The target, a class IV alcohol dehydrogenase from Bacillales (possibly one domain of it): MTNVISVEELIKNKVKYEKSDDKIITATLAVPSINGNVKLSFTKNDIHDFHDTTKNIDPNLPKNEADELYGNAGYNLVYSIVAEPNLRNKELQEAYGCKEPFEIVKKIFEEGETGDIMDFAFTKAGFKNGKVVEVEDLKN

The starting design, a 65-residue minibinder: MSREELERRLDKMYFRMIALAFRIAWIILREMKENGEIEELDEEDFFEIFFAVLDELREEMRRRA

Computed backbone of the complex, before any changes:
């Protein structure tokens, strides 16, 4: 973190550094309520789609209606980005009584865990600030 | 209420705070466009406002506990 990034490093590791909306982001996250891990696999386009979904929601709707619509958009994002376990499995959804596929997210994960997964996804896709800052070690 | 219990309750509410922050961010961004402060609804501006709102909500909930 104290080294100036080199041209050689950028060229050698193009796949690592190149920004692309189609670049697949993967991660394994520990989920306490199920005492197990989930694997994410998504792209920046999943975040764009989520943003576009919330853009189409009228934010001035009555509170209960707005809460449901924004909440469902969030559940649907998590549903889309969790690759393992396979949340699209029909037997799983039937066992949990899901009417809409994304409901499996709220049946399996605590709300805090769902929020944490969303926050992680926003961060890895580059939407949460890793701020560009002056190197502070020289000022102390 | 203990600090540990407060943090556990805030964790459980986190998804709800995110949903609320999305709503507030869209209200703010649309108002800025209507007032001529911005020309278009830009995704980067949305997320900047969204995370600012989310941080404020988390701090406010801690103060009220």
């Amino acid at each position: 973190m104290t080294n100036v990034i080199s041209v050689e490093e950028l060229i050698k590791n193009k796949v690592k550094y190149e920004k692309s909306d189609d670049k697949i982001i993967t991660a394994t996250l520990a989920v306490p309520s199920i005492n197990g891990n989930v694997k994410l696999s998504f792209t920046k386009n999943d975040i764009h789609d989520f943003h576009d979904t919330t853009k189409n929601i009228d934010p001035n709707l009555p509170k209960n209606e707005a809460d449901e619509l924004y909440g469902n958009a969030g559940y649907n994002l998590v549903y889309s980005i969790v690759a393992e376990p396979n949340l699209r499995n029909k037997e799983l959804q039937e066992a949990y009584g899901c009417k809409e596929p994304f409901e499996i997210v709220k049946k399996i994960f605590e709300e805090g865990e769902t929020g944490d997964i969303m926050d992680f996804a926003f961060t890895k896709a580059g939407f949460k600030n890793g701020k560009v800052v002056e190197v502070e070690d020289l000022k102390n | 209420m203990s600090r540990e219990e407060l943090e556990r309750r805030l964790d459980k509410m986190y998804f709800r705070m995110i949903a609320l922050a999305f709503r507030i961010a869209w209200i703010i961004l649309r108002e800025m466009k209507e007032n001529g402060e911005i020309e278009e609804l830009d995704e980067e501006d949305f997320f900047e406002i969204f995370f600012a709102v989310l941080d404020e909500l988390r701090e406010e909930m801690r103060r009220r506990a």

The site was mostly helical, with a hydrophobic patch formed by target Phe50, Tyr70, Met118, Phe122 and Phe127, and polar groups such as His48, His51, Glu111 and Asp119 around it. Binder helix 1 ran across this surface, from Tyr14 and Phe15 near target Gly115 to Trp26 and Arg30 near target Pro59. Helix 2 added Glu43 and several phenylalanines. All structures and binding effects described here were computed, not measured.

## Phe15Leu

With Phe15Leu in helix 1, the design ranked about the same. The phenylalanine had lain against target Gly71, Gly74, Tyr75, Glu111, Thr114, Gly115 and Met118. Leucine kept Tyr75, Glu111 and Thr114, while elsewhere binder Trp26 gained a hydrogen bond to the target backbone and Arg23 lost one. A smaller hydrophobic side chain apparently sufficed, but the starting design stayed the best so far.

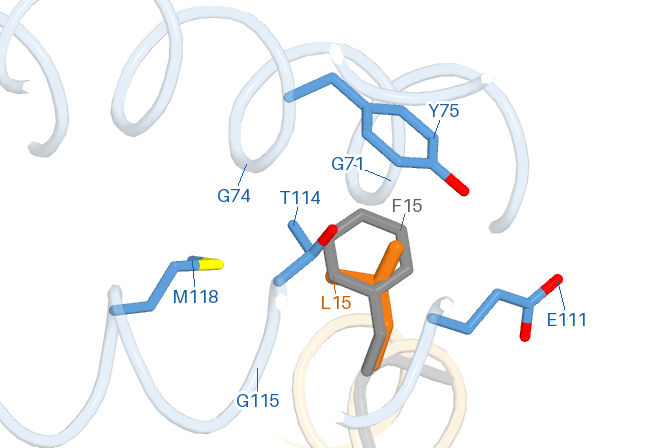
Phe15Leu, with the old side chain in gray, the new one in orange and target residues, including Tyr75, Glu111 and Met118, in blue. Throughout, dashed lines are the polar contacts of just the one model drawn; only those that persist from model to model count as bonds in the text.

## Trp26Asp

Trp26Asp was strongly disfavored by the calculation. The indole had packed against target His51, Thr54, Lys55 and Pro59 and formed a hydrogen bond to Thr54. With aspartate, the binder could not be placed reliably. A short, charged side chain probably could not replace that broad ring surface.

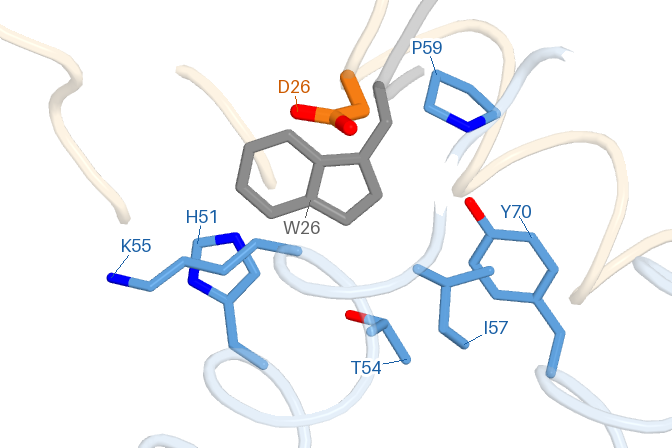
Trp26Asp among target His51, Thr54, Lys55 and Pro59.

## Arg16Ser

Predicted binding was weaker with Arg16Ser. Arginine had formed a salt bridge with target Glu111, whereas serine made no lasting contact. Nearby, binder Tyr14 lost its hydrogen bond and packing with target Asp119, and binder Ile18 lost target Met118. Removing the long, positive side chain seemed to loosen this stretch of helix 1.

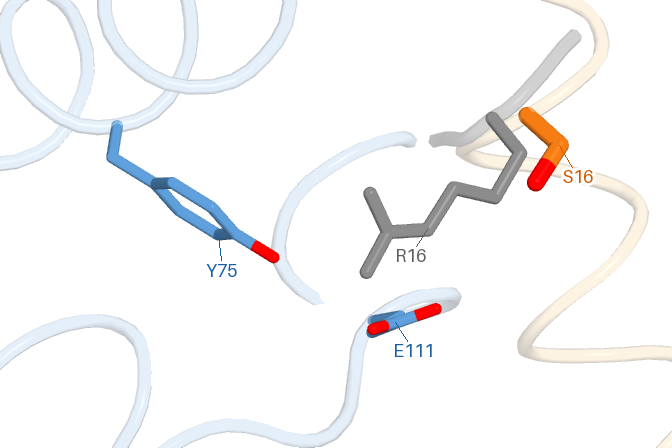
Arg16Ser beside target Tyr75 and Glu111.

## Phe51Trp

Phe51Trp, in helix 2, ranked better. The phenylalanine had rested on target Phe122, Phe127 and Lys128. Tryptophan still packed against Phe122 and Lys128, reached Asp119, and formed a hydrogen bond to the backbone of Phe127. Its larger ring and NH donor likely outweighed the lost contact between binder Phe22 and target Met118. This variant became the best design so far, and later ones inherited Trp51.

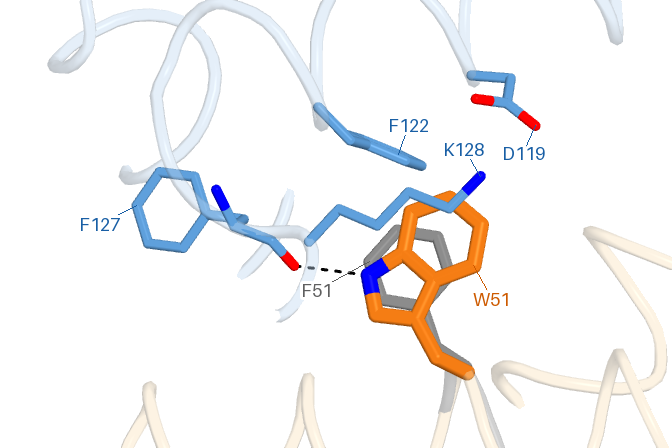
Phe51Trp with target Asp119, Phe122, Phe127 and Lys128.

## Trp26Arg

The modelled interaction got much weaker with Trp26Arg. Arginine reached the same target residues as tryptophan, forming hydrogen bonds to His51 and Thr54 and touching Lys55, Pro59 and Tyr70, although binder Arg30 lost its hydrogen bond to the backbone of target Lys55. Together with the aspartate result, this suggested that polar contacts could not stand in for a rigid, flat ring.

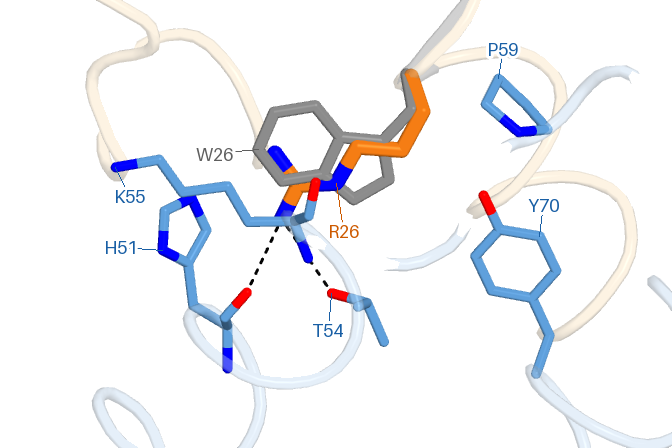
Trp26Arg against target His51, Thr54, Lys55, Pro59 and Tyr70.

## Asp11Thr

Asp11Thr had a large negative predicted effect. The aspartate, in helix 1, had only grazed target Gly112, yet the variant gave no dependable binding mode. The contacts did not explain this. Threonine branches at its beta carbon and tends to suit helices poorly, so the cause may have lain within the binder.

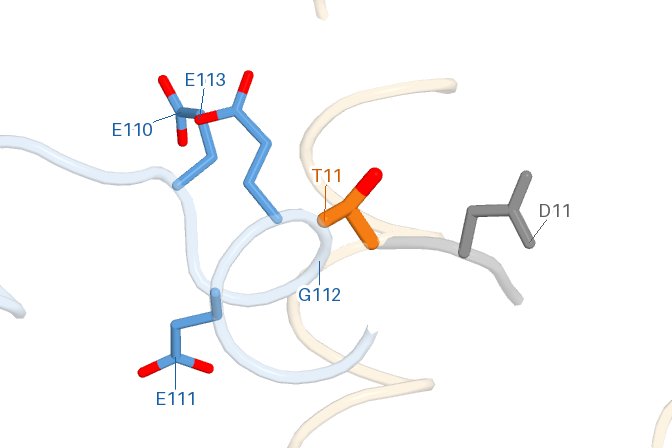
Asp11Thr, laid onto the earlier design's pose, near target Glu111 and Gly112.

## Glu43Asp

Shortening an acid in helix 2 with Glu43Asp made the design rank far worse. Glutamate had formed a hydrogen bond to target His48 and packed against His48, His51 and Phe127. Aspartate kept all of this except the packing on His48. The visible change was small for so large a drop, but with the charge unchanged, reach was a plausible factor.

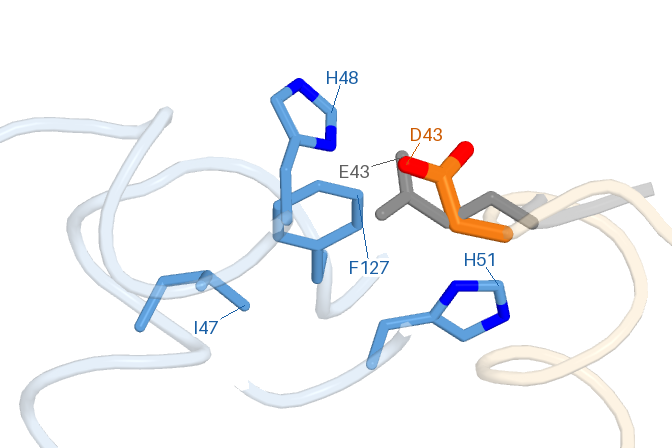
Glu43Asp facing target His48, His51 and Phe127.

## Phe46Tyr/Phe47Val

The calculation heavily disfavored Phe46Tyr/Phe47Val. Binder Phe46 had leaned on target His51, and binder Phe47 on target Ile47, His51, Phe122 and Phe127. The variant's position on the target was uncertain. Losing the ring at binder position 47 could have left a hydrophobic gap, but the added hydroxyl at 46 could also have contributed.

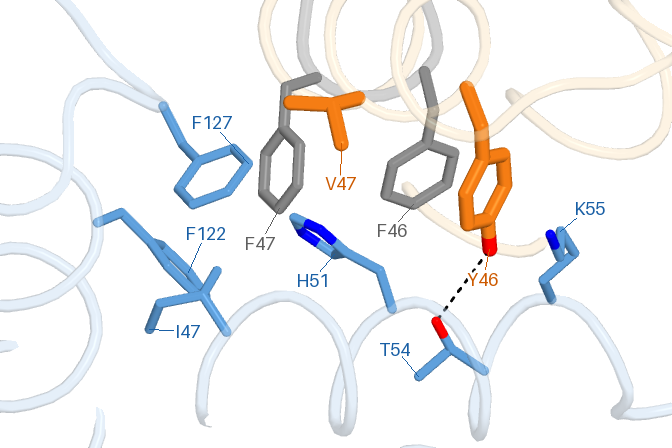
Phe46Tyr/Phe47Val near target Ile47, His51, Phe122 and Phe127.

## Arg16Lys

Arg16Lys left predicted binding essentially unchanged and was not carried forward. Lysine lay against target Glu111, as arginine did in the best design so far. Set beside the serine result, this suggested that either long, basic side chain suited the acidic neighbor.

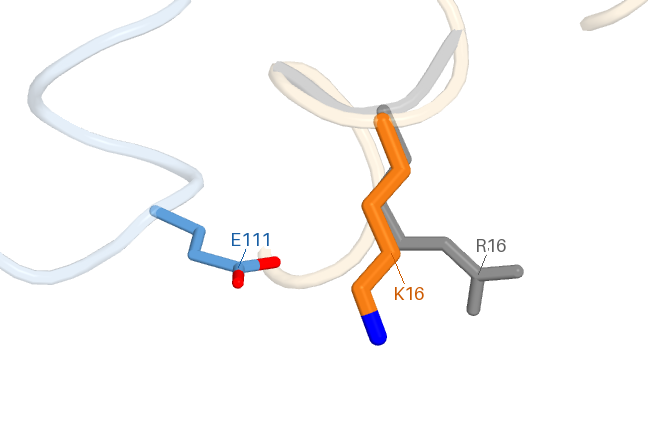
Arg16Lys next to target Glu111.

## Phe50Leu

The predicted effect of Phe50Leu was negative. Binder Phe50 had packed against target Phe122, while leucine found no consistent partner. Binder Trp51 also lost target Asp119, and target Met118 switched from binder Ile18 to Phe22. A new hydrogen bond from binder Arg30 to the backbone of target Ile57 did not compensate. Leucine was probably too short to maintain the contact that the two rings had made.

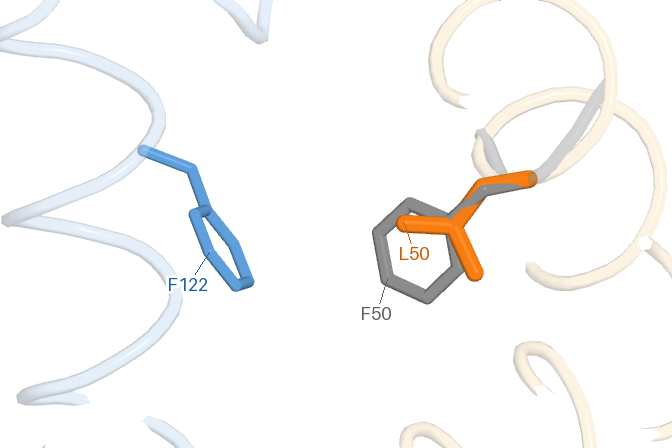
Phe50Leu opposite target Phe122.

## Glu43His

Glu43His ranked far worse. Glutamate had engaged target His48, His51 and Phe127, and with histidine no trustworthy complex emerged. A mostly neutral ring was presumably a poor replacement for a flexible acid beside the target's histidines. Along with Glu43Asp, this pointed to a need for both length and charge.

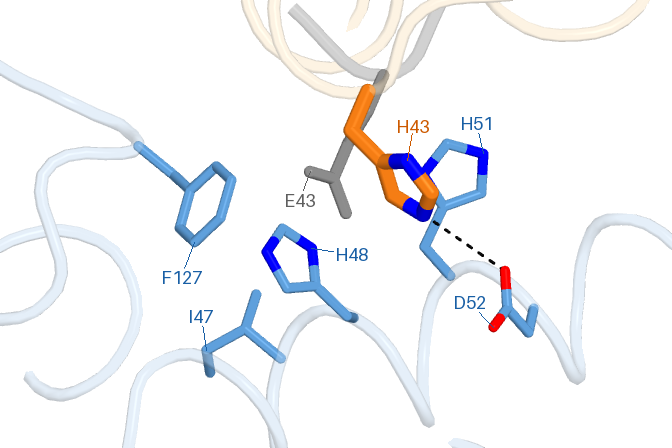
Glu43His with target His48, His51, Asp52 and Phe127.

## Phe50Tyr

Adding a hydroxyl through Phe50Tyr made predicted binding much weaker. Tyrosine met target Phe122 just as phenylalanine had, and the loss of a distant contact between binder Arg23 and target Ala66 hardly accounted for the result. One possibility was the cost of putting a polar group in hydrophobic surroundings.

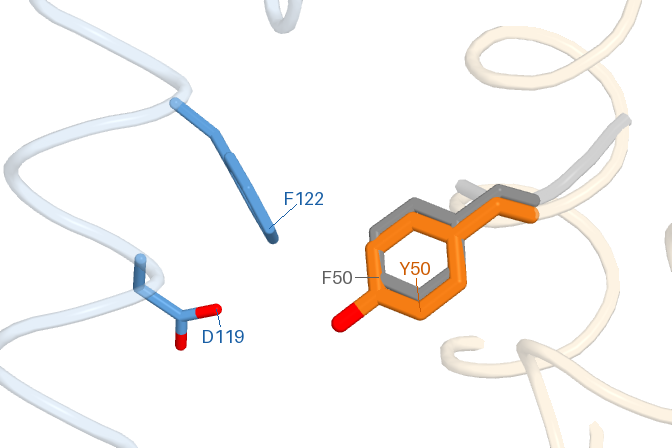
Phe50Tyr beside target Asp119 and Phe122.

## Ile18Val/Leu41Met

Ile18Val/Leu41Met greatly weakened the modelled interaction. Valine kept isoleucine's contact with target Met118 but lost Gly115. In the binder's loop, methionine only brushed target Lys55, where leucine had packed. Binder Tyr14 also lost its packing on target Asp119, though binder Phe22, Trp26 and Arg30 gained contacts. Looser packing at either substituted position could have been responsible.

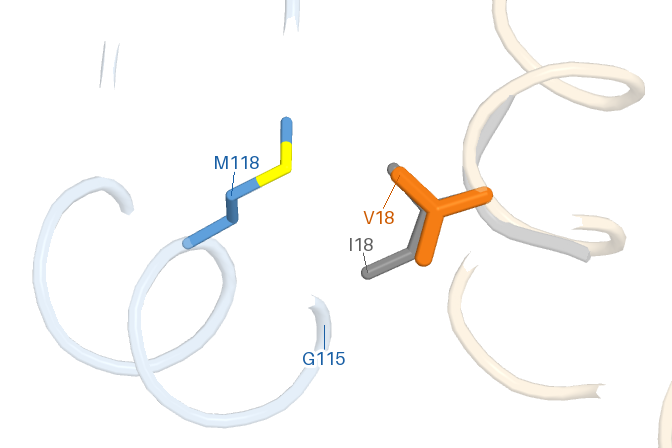
The Ile18Val substitution with target Gly115 and Met118.

## Asp11Ser

The calculation was indifferent to Asp11Ser, so aspartate stayed. Both side chains merely skimmed target Gly112. The negative charge therefore looked dispensable, and the earlier threonine result more likely reflected that residue's branched shape.

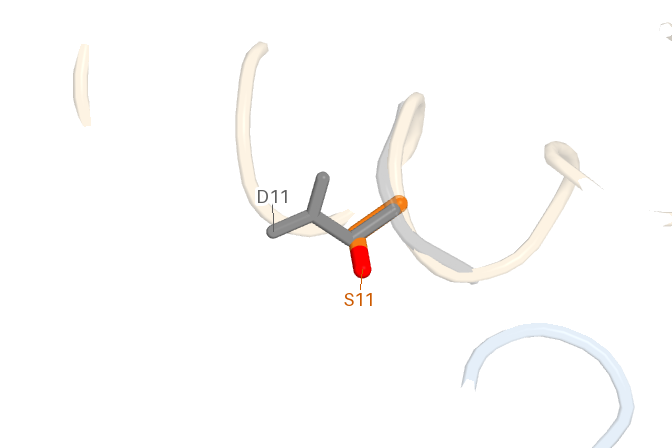
Asp11Ser, with no target residue close enough to be drawn.

## Phe15Asn/Phe47Lys

Phe15Asn/Phe47Lys ranked far below the best design so far. Binder Phe15 had covered the patch around target Gly71, Tyr75 and Met118, while binder Phe47 had sat against target Ile47, His51, Phe122 and Phe127. No convincing arrangement was found for the variant. Swapping a ring for a polar group on each helix probably removed too much hydrophobic surface, though the two effects could not be separated.

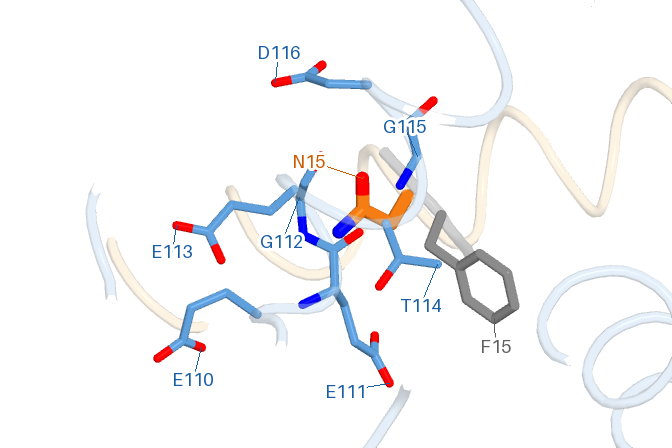
Phe15Asn, with the variant laid onto the earlier design's pose, near target Glu111, Thr114 and Gly115.

## Phe15Asn/Leu41Val

Predicted binding also fell sharply with Phe15Asn/Leu41Val. Of the broad patch that phenylalanine had covered, asparagine retained just a faint touch on target Tyr75. Valine lost leucine's contact with target Lys55. Both positions gave up packing, so neither could be blamed alone.

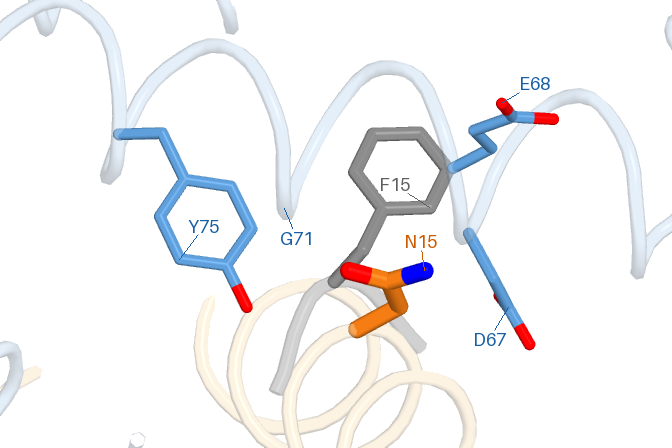
Phe15Asn, with the old binder laid onto the new pose, near target Asp67, Gly71 and Tyr75.

## Phe15Asp

On its own, Phe15Asp had a strongly negative predicted effect. The ring had fitted between target Gly71, Gly74 and Tyr75 on one side and Glu111, Thr114 and Met118 on the other, and with aspartate the docking became unreliable. Burying a carboxylate is costly, especially near another acid such as target Glu111. Since leucine had been tolerated, hydrophobicity seemed to matter more here than aromaticity.

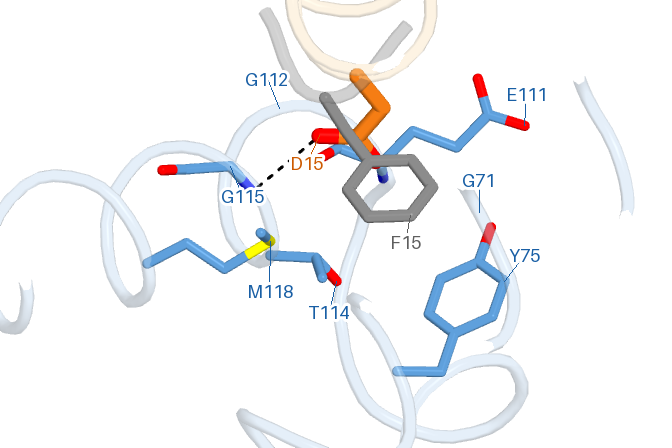
Phe15Asp among target Gly71, Tyr75, Glu111, Thr114 and Met118.

## Ala19Val

Ala19Val was favored by the calculation. Alanine, in helix 1, had touched target Tyr70, and valine kept that contact while extending to Gly71. Glycine leaves a shallow hollow on a helix surface, which the extra methyl groups plausibly filled. Val19 joined Trp51 in the best design so far.

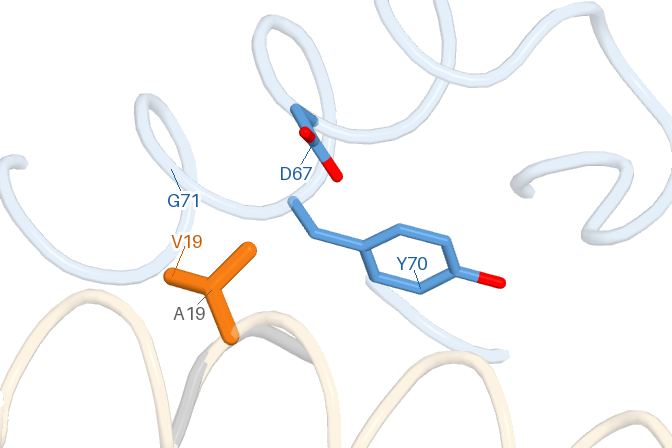
Ala19Val against target Asp67, Tyr70 and Gly71.

## Ile18Met/Phe22Leu

The modelled interaction got stronger with Ile18Met/Phe22Leu, and both substitutions were kept. Methionine preserved isoleucine's contacts with target Gly115 and Met118 and added Asp119. Leucine stayed on target Phe50 but exchanged Thr54 and Phe122 for Tyr70.

Elsewhere, binder Val19 gained target Asp67, binder Arg23 lost target Ala66 and its hydrogen bond to the Leu61 backbone, and binder Phe47 lost target His51. A longer, flexible side chain one turn from a smaller one may have let helix 1 settle more comfortably, but neither substitution was tested alone.

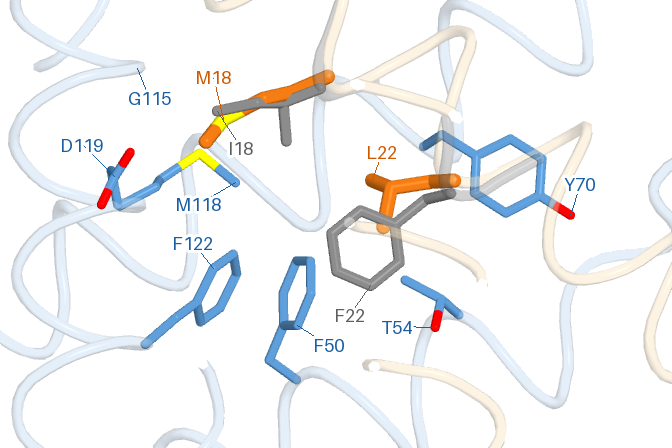
Ile18Met/Phe22Leu with target Phe50, Tyr70, Gly115, Met118 and Asp119.

## The final design and what the predictions favored

The best design overall: MSREELERRLDKMYFRMMVLALRIAWIILREMKENGEIEELDEEDFFEIFWAVLDELREEMRRRA

It carried Ile18Met/Ala19Val/Phe22Leu/Phe51Trp, ranked far better than the start, and had a confidently predicted interface.

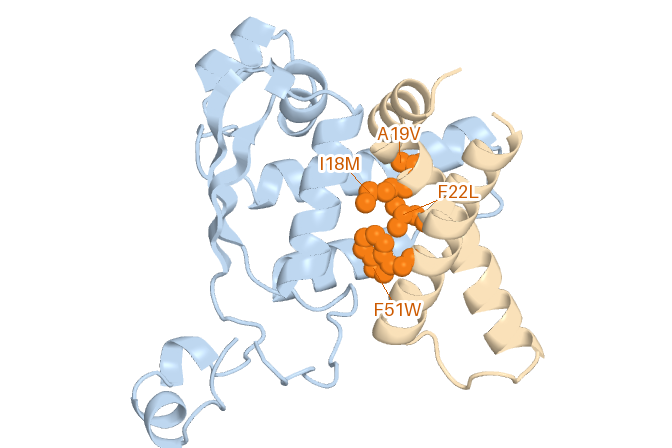
The final complex, with the target in pale blue, the binder in pale orange and the side chains that differ from the start as orange spheres.

The predictions favored a broad hydrophobic face supported by a few well-placed polar groups. On binder helix 1, that meant phenylalanine or leucine at 15, valine over alanine at 19, methionine at 18 paired with leucine at 22, and tryptophan at 26 against target Thr54 and Pro59. Binder position 16 did best with arginine or lysine facing target Glu111.

On helix 2, the predictions favored glutamate at 43 beside target His48, phenylalanine at 50 against target Phe122, and tryptophan at 51, which could both pack and donate a hydrogen bond. Binder Leu41, Phe46 and Phe47 also looked worth keeping, although they were only changed in double substitutions.

The changes to avoid, by these calculations, were charged or polar groups in place of the rings at binder positions 15, 26 and 50, shorter side chains at 16, 43 and 50, and threonine at 11. Chemical similarity was no guarantee, since even Glu43Asp and Phe50Tyr were strongly disfavored.